# Nanobody design against a Microviridae DNA binding protein

The target was a DNA binding protein from unclassified Microviridae, possibly a single domain of it.

Target sequence: MRTNIFSVYDSKALCYGVPFFMATVGAAVRAFQDVANDVNSVINRHPMDFVLYKIGEFDDEKGIVESLQPFISLGHGGDFVKPVSGVLKMTEGVK

Starting nanobody, numbered sequentially along the chain: EVQLVESGGGLVQAGGSLRLSCVASGIIFSTDFMAWYRQPPGNERDWVATIGERVKVYADSVKGRFTVSRDNAKNTLYLQMNSLEPEDTATYYCWDDDNEIWGQGTLVTVSS

Folding the sequences together gives this model.
Amino acid sequence: MRTNIFSVYDSKALCYGVPFFMATVGAAVRAFQDVANDVNSVINRHPMDFVLYKIGEFDDEKGIVESLQPFISLGHGGDFVKPVSGVLKMTEGVK
Amino acid sequence: EVQLVESGGGLVQAGGSLRLSCVASGIIFSTDFMAWYRQPPGNERDWVATIGERVKVYADSVKGRFTVSRDNAKNTLYLQMNSLEPEDTATYYCWDDDNEIWGQGTLVTVSS
Repeated sequence: MRTNIFSVYDSKALCYGVPFFMATVGAAVRAFQDVANDVNSVINRHPMDFVLYKIGEFDDEKGIVESLQPFISLGHGGDFVKPVSGVLKMTEGVK
Repeated sequence: EVQLVESGGGLVQAGGSLRLSCVASGIIFSTDFMAWYRQPPGNERDWVATIGERVKVYADSVKGRFTVSRDNAKNTLYLQMNSLEPEDTATYYCWDDDNEIWGQGTLVTVSS
């Protein structure tokens, strides 16, 4: 079985976060979307700073991690943040 | 009961095009993440493309040649495959991330 490996790139810190595993690309994108819409997350506060990448795969029969080059961009945090209803509801997003 | 049924596979010459369809019954596509996978003969199932509400993402091997789309009113997921190569020969499967179900597959054979 092959498992996907992902990381969130922080464009301000210029580093990739701790890799994590998901069974599907869709599962990783859904999880990233949920975090981007969580008002307590750094991704919600700075959505254009973070990019979700697929960076590799793990083969559980061989015990091998295979890195992708280049990484596959799955989107910025800002691509997934849902619009706030109403005009000028910016007070929650100003801080 | 939820079922995914793929269709549109067949024999095509290299450089040709095919459009695959995946029709869902017993589920609503609304905001679900859906995907296409393929299994070449004698190999493991490989990810091809994923579609969500606001995103489409592709494996590098198919970028620029394949397009995933869906029609939620018809509960149908599509894969438009252009500029087909013999390496695209595989059984293509539809996958529903939310319900975690596979379709039965449709065979695509690309001859040189």

All structures, and all gains, losses and neutral effects described here, were computed rather than measured.

## 1. F33T + Y58M

F33T + Y58M was predicted to be tolerated, ranking about level with the starting design. In CDR1, Phe33 had rested against Gly26, Val29 and Arg30 on a target helix. The smaller threonine kept Gly26 and Arg30 but no longer reached Val29. In CDR2, Met58 grazed target Ile72 just as Tyr58 had. The starting design remained the current lead.

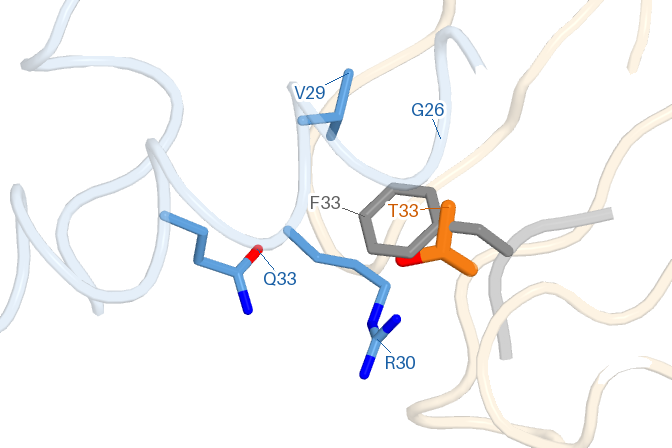
F33T beside target Gly26, Val29, Arg30 and Gln33, with the old side chain in gray, the new one in orange and target residues in blue. These views use one predicted model apiece and draw its polar contacts as dashes; only those that persist from model to model count as bonds in the text.

## 2. T31D + R54N

The variant T31D + R54N was predicted to bind better. CDR1 position 31 had no lasting target contact as either residue. In CDR2, Arg54 had hydrogen-bonded to the backbone of target Phe80, whereas Asn54 only brushed Lys82. Framework Asp60 also lost its packing on target Ile72.

These lost contacts did not explain the gain. Removing a positive charge near Lys82 may have helped, but neither mutation was tested alone. Both were carried into the new lead.

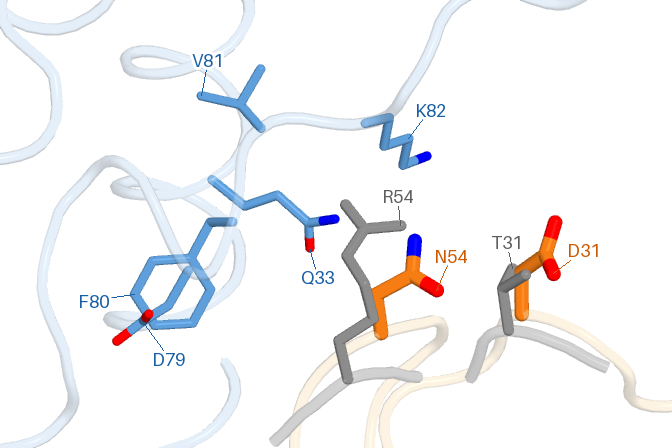
R54N and T31D with target Gln33, Asp79, Phe80, Val81 and Lys82.

## 3. F33H + D98N

With F33H + D98N, the nanobody was far less likely to bind, by the model. No reliable binding pose emerged. In the current lead, Phe33 covered target Gly26, Val29 and Arg30, while Asp98 in CDR3 formed a salt bridge with Arg30. A more polar ring and a neutral amide may together have weakened the hold on that arginine. Neither mutation was kept.

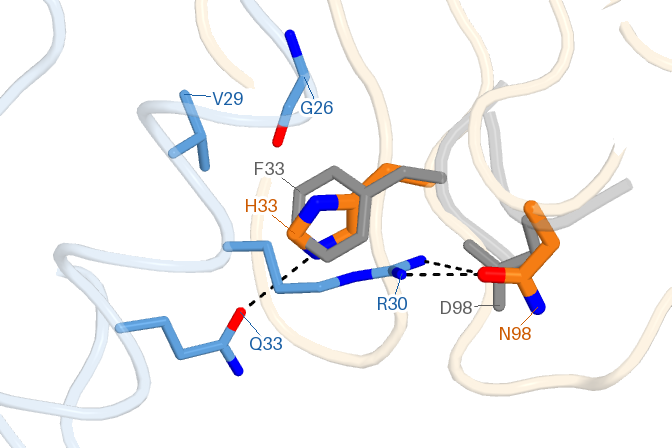
F33H and D98N near target Gly26, Val29, Arg30 and Gln33.

## 4. V57I + D98V

V57I + D98V was computed to be unfavorable. The variant could not be placed on the target with confidence. Isoleucine added only a methylene to CDR2 Val57, which had packed against target Leu74. Valine at 98 removed the charge that paired with target Arg30, making it the likelier cause on chemical grounds. The current lead stood.

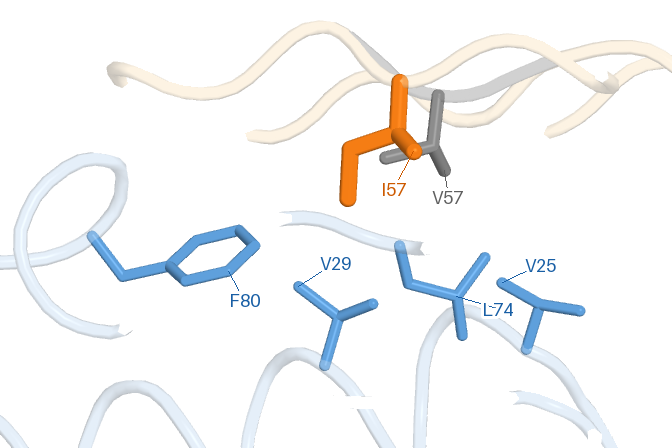
V57I among target Val25, Val29, Leu74 and Phe80.

## 5. V57L + D97R

V57L + D97R was expected to reduce affinity sharply. Its position on the target was uncertain. In CDR3, Asp97 had packed on target Thr24 and hydrogen-bonded to both that residue and the backbone of Ala27. Backbone NH groups near the start of a helix suit a carboxylate, so a long, positive arginine was probably a poor match. Leu57 may also have disturbed the fit against target Leu74. The variant was dropped.

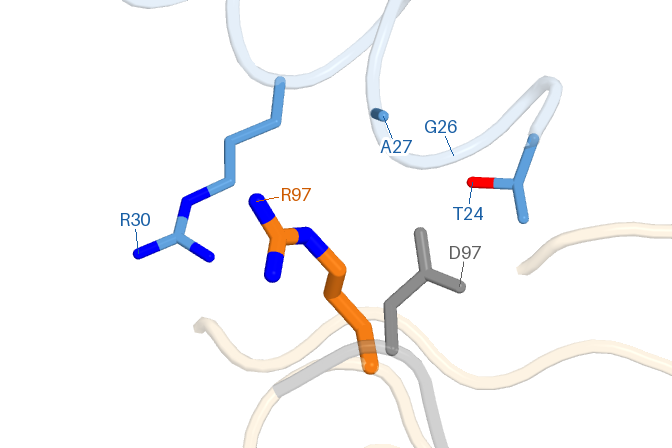
D97R, laid onto the earlier design's pose, with target Thr24, Gly26, Ala27 and Arg30.

## 6. N54Q + D97E

N54Q + D97E was predicted to be advantageous. Each mutation lengthened a side chain while preserving its chemistry. Gln54 packed against target Lys82, which asparagine had only skimmed. Glu97 kept the hydrogen bonds to target Thr24 and the Ala27 backbone, and now lay against Gly26 and Ala27. Meanwhile, the binder's Phe33 traded target Gly26 for Gln33.

The extra reach plausibly improved the fit at either or both positions. This variant became the current lead.

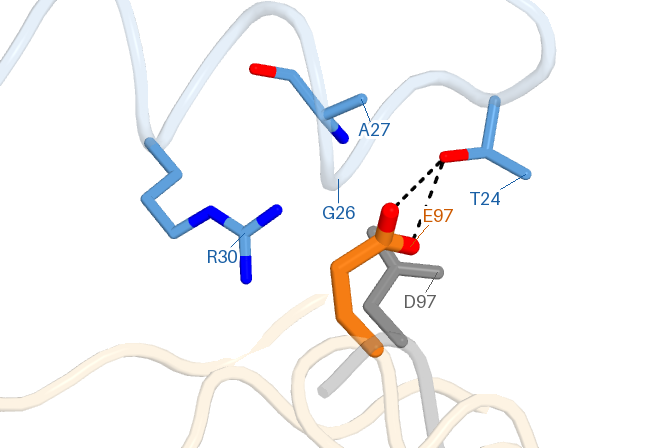
D97E next to target Thr24, Gly26, Ala27 and Arg30.

## 7. V55L + E97H

The pair V55L + E97H was predicted to bind much worse. The model found no dependable pose. Histidine removed the carboxylate that had engaged target Thr24 and Ala27, and leucine enlarged CDR2 Val55 where it met target Phe80. Lost charge, crowding or both could have been responsible, and the lead was unchanged.

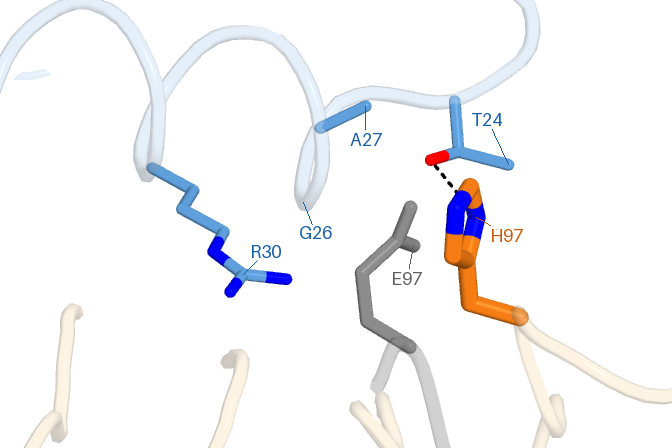
E97H alongside target Thr24, Gly26, Ala27 and Arg30.

## 8. F33W + Q54I

F33W + Q54I was expected to enhance affinity substantially. Trp33 retained phenylalanine's contacts with target Val29, Arg30 and Gln33, and its larger ring also reached Phe80. Ile54 stayed against target Lys82 and likewise gained Phe80.

With Val55 already there, the binder now gathered nonpolar side chains around this target ring. Burying it more fully was a likely source of the gain, though the share of each mutation was unknown. Both entered the current lead.

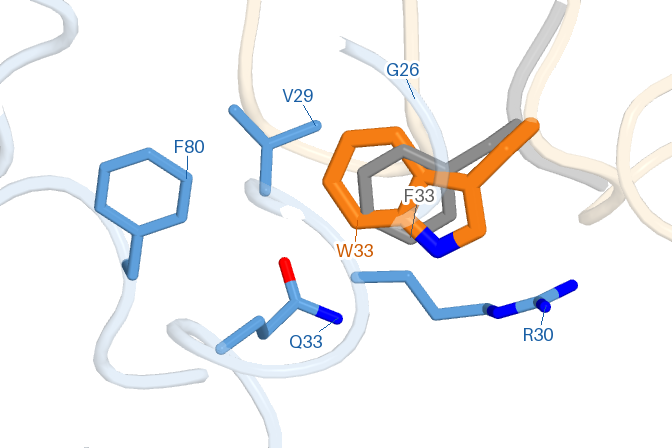
F33W with target Gly26, Val29, Arg30, Gln33 and Phe80.

## 9. T50S + Y58V

T50S + Y58V was predicted to be severely damaging. No convincing complex was obtained. Both CDR2 residues had made only light contact, Thr50 with target Val25, Gly26 and Val29, and Tyr58 with Ile72. That hardly accounted for so large a loss, although the smaller side chains may have given CDR2 less support. Neither was adopted.

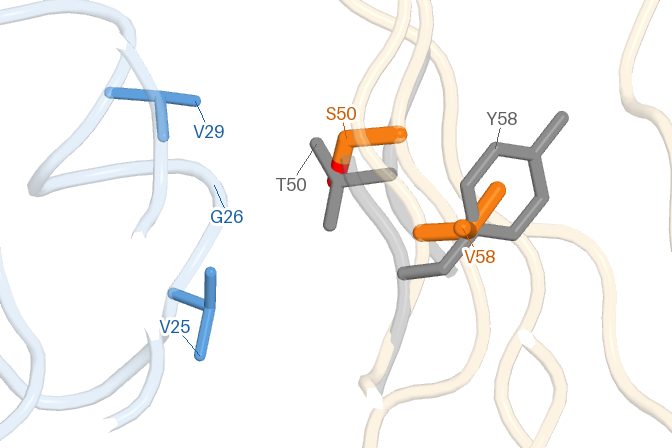
T50S and Y58V with target Val25, Gly26 and Val29.

## 10. T50N + Y58D

The model made T50N + Y58D much less likely to bind. Asn50 still brushed target Val25 and Gly26 but lost Val29, and Asp58 had no persistent target contact. The contact changes were small for such an outcome. More polar groups may have suited this largely nonpolar surface poorly. The current lead was retained.

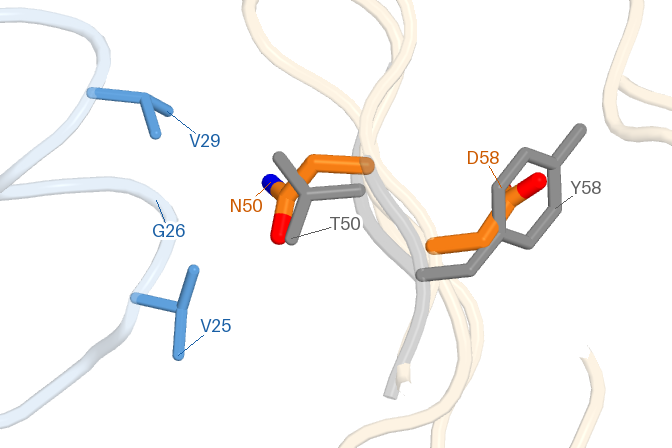
T50N and Y58D shown with target Val25, Gly26 and Val29.

## 11. T50G + V55A

T50G + V55A was computed to be highly unfavorable. Its binding pose was unresolved. Glycine removed the side chain that had faced target Val25, Gly26 and Val29, while alanine trimmed the one resting on Phe80. The pair may have left gaps and made CDR2 more flexible, and it was not carried forward.

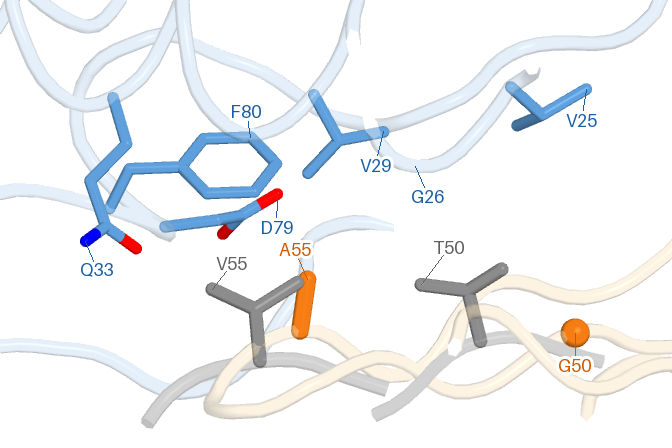
V55A and T50G near target Val25, Gly26, Val29, Gln33, Asp79 and Phe80.

## 12. T50Q + I54E

For T50Q + I54E, binding was predicted to be far worse. Gln50 packed on target Gly26 and hydrogen-bonded to its backbone. Glu54 lost Phe80 and only grazed Lys82, forming no salt bridge despite the opposite charges. Elsewhere, binder Trp33 left Phe80 and Glu97 lost packing on Ala27, while Val57 gained Phe80 and Trp95 gained Thr24.

The new contacts apparently could not make up for the disrupted cluster around Phe80. The lead stayed as it was.

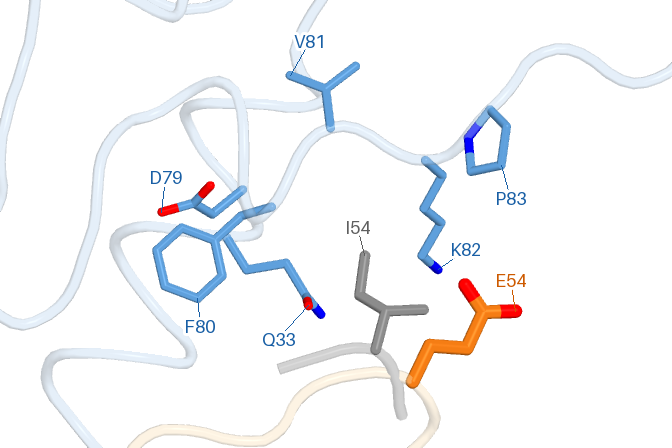
I54E with target Gln33, Asp79, Phe80, Val81, Lys82 and Pro83.

## 13. E97L + D98T

A steep reduction in affinity was expected for E97L + D98T. The model could not settle on a pose. Leucine's side chain could not reproduce the hydrogen bonds to target Thr24 and Ala27, and threonine could not form a salt bridge with Arg30. CDR3 had probably lost its polar anchoring, and the variant was set aside.

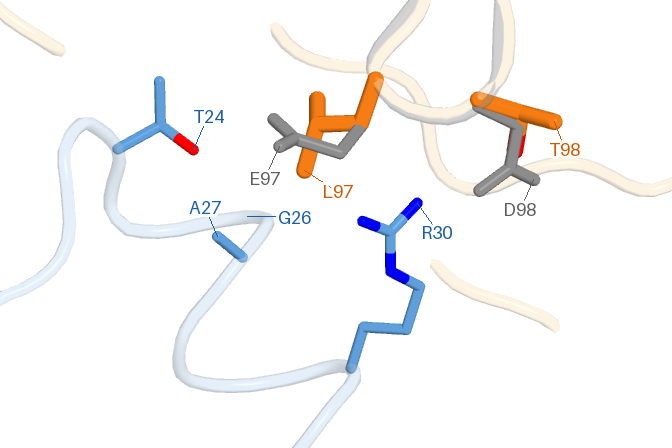
E97L and D98T, overlaid on the earlier design's pose, with target Thr24, Gly26, Ala27 and Arg30.

## 14. W33F + D98Q

W33F + D98Q was predicted to be damaging. Phe33 held target Val29, Arg30 and Gln33 but fell short of Phe80. Gln98 only lightly touched Arg30, where aspartate had formed a salt bridge. Binder Trp95 gained packing on target Thr24, which seemingly did not offset those losses. Trp33 and Asp98 were kept.

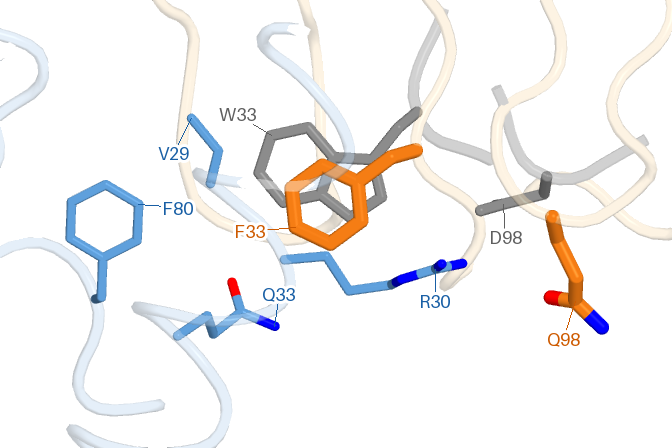
W33F and D98Q beside target Val29, Arg30, Gln33 and Phe80.

## 15. V55F + V57W

V55F + V57W came out far less likely to bind, by the model. Phe55 spread beyond target Phe80 to Gln33, Val81 and Lys82, and Trp57 exchanged Leu74 for Val29 and Phe80. At the same time, binder Trp33 and Ile54 both lost Phe80. The bulky rings appeared to displace well-fitted neighbors, so broader contact did not mean a better fit. Both valines remained in the lead.

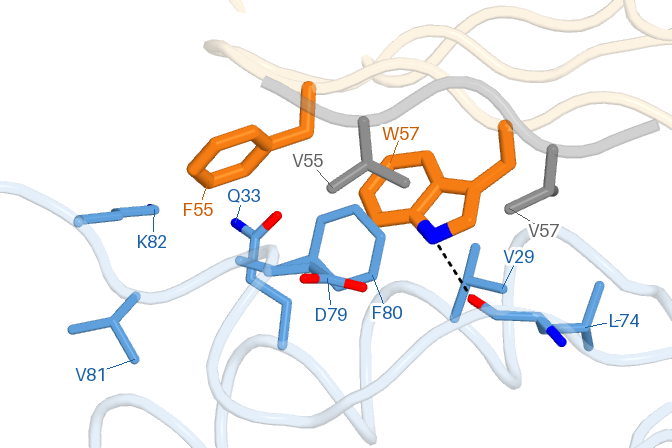
V55F and V57W among target Val29, Gln33, Leu74, Asp79, Phe80, Val81 and Lys82.

## 16. Y58E + D98N

Y58E + D98N was computed to be strongly unfavorable. Glu58 gave up tyrosine's light touch on target Ile72, and binder Trp33 lost Phe80. Asn98 hydrogen-bonded to target Arg30, but a neutral amide was probably a weak substitute for the charged pair. The effect of position 58 could not be separated out, and neither mutation was retained.

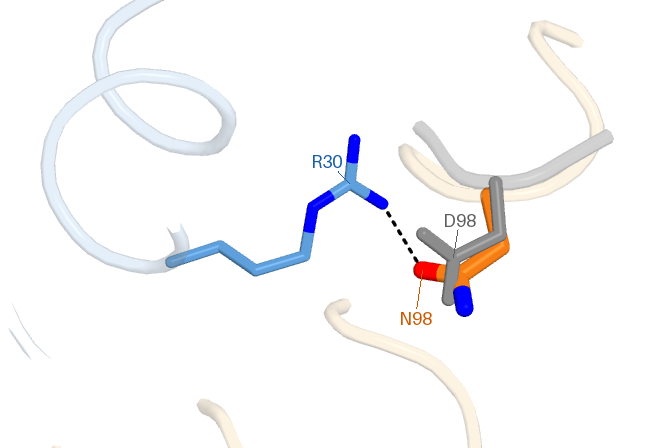
D98N with target Arg30.

## 17. V55H + D98L

The V55H + D98L variant was predicted to bind far worse. His55 packed on target Asp79 and Phe80 and hydrogen-bonded to the Leu74 backbone. However, binder Ile54 lost both Phe80 and Lys82, and framework Trp47 lost Leu74. Leu98 merely skimmed target Arg30. A larger residue at 55 again seemed to unsettle its neighbors, this time alongside a missing salt bridge. The current lead held.

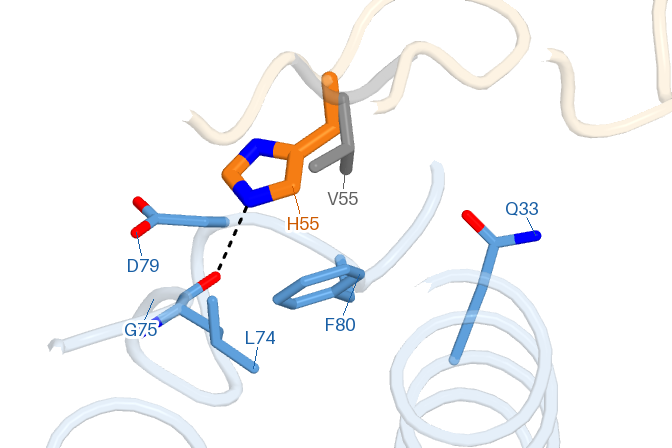
V55H near target Gln33, Leu74, Gly75, Asp79 and Phe80.

## 18. W33T + E97Q

W33T + E97Q was expected to reduce affinity greatly. Thr33 touched only target Gly26, giving up Val29, Arg30, Gln33 and Phe80. Gln97 preserved glutamate's contacts but lacked its charge. Elsewhere, binder Glu53 gained a hydrogen bond to target Gln33, Val55 gained Asp79, and Trp47 lost Leu74.

The contacts pointed toward position 33, though the lost charge may also have mattered. Threonine had been tolerated in the first variant, but there it kept Arg30 and replaced a ring that never reached Phe80. This variant was not adopted.

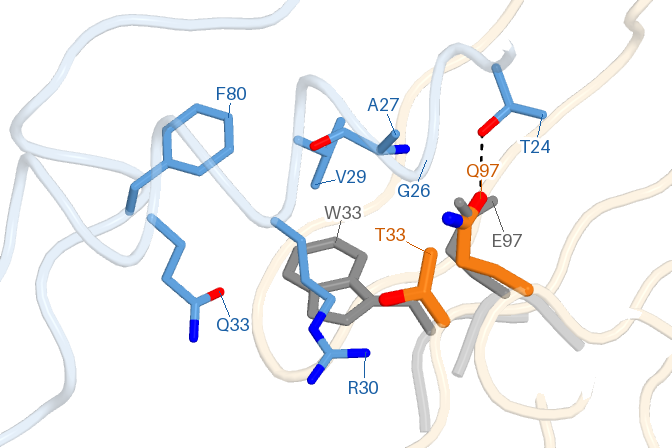
E97Q and W33T with target Thr24, Gly26, Ala27, Val29, Arg30, Gln33 and Phe80.

## Final design

The best design was variant 8, carrying T31D + F33W + R54I + D97E relative to the start. It was predicted to bind far better than the starting nanobody, with moderate confidence in the modelled interface.

Final sequence: EVQLVESGGGLVQAGGSLRLSCVASGIIFSDDWMAWYRQPPGNERDWVATIGEIVKVYADSVKGRFTVSRDNAKNTLYLQMNSLEPEDTATYYCWDEDNEIWGQGTLVTVSS

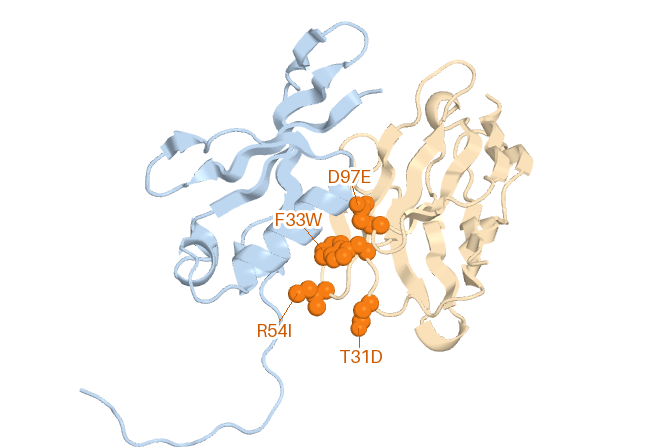
The whole final complex, with the target in pale blue, the binder in pale orange and side chains that differ from the start as orange spheres.

## What the predictions favored

The predictions favored nonpolar packing around target Phe80. Binder Trp33 bridged from the Val29, Arg30 and Gln33 helix face to that ring, joined by Ile54 and Val55. Compact Val57 covered target Leu74, and Trp47 covered Val25 and Leu74.

They also favored acidic CDR3 residues: Glu97 for target Thr24 and the Ala27 backbone, and Asp98 for Arg30. Around these, binder Glu53 paired with target Lys82, Glu44 paired with Arg2, and Asp60 packed on Ile72, though none of these was varied.

Changes to avoid, by the model, were removing either CDR3 charge, shrinking Trp33, charging position 54, resizing Val55, enlarging Val57, replacing Thr50, and putting valine or an acid at 58. Because mutations always came in pairs, these preferences were inferences from recurring patterns.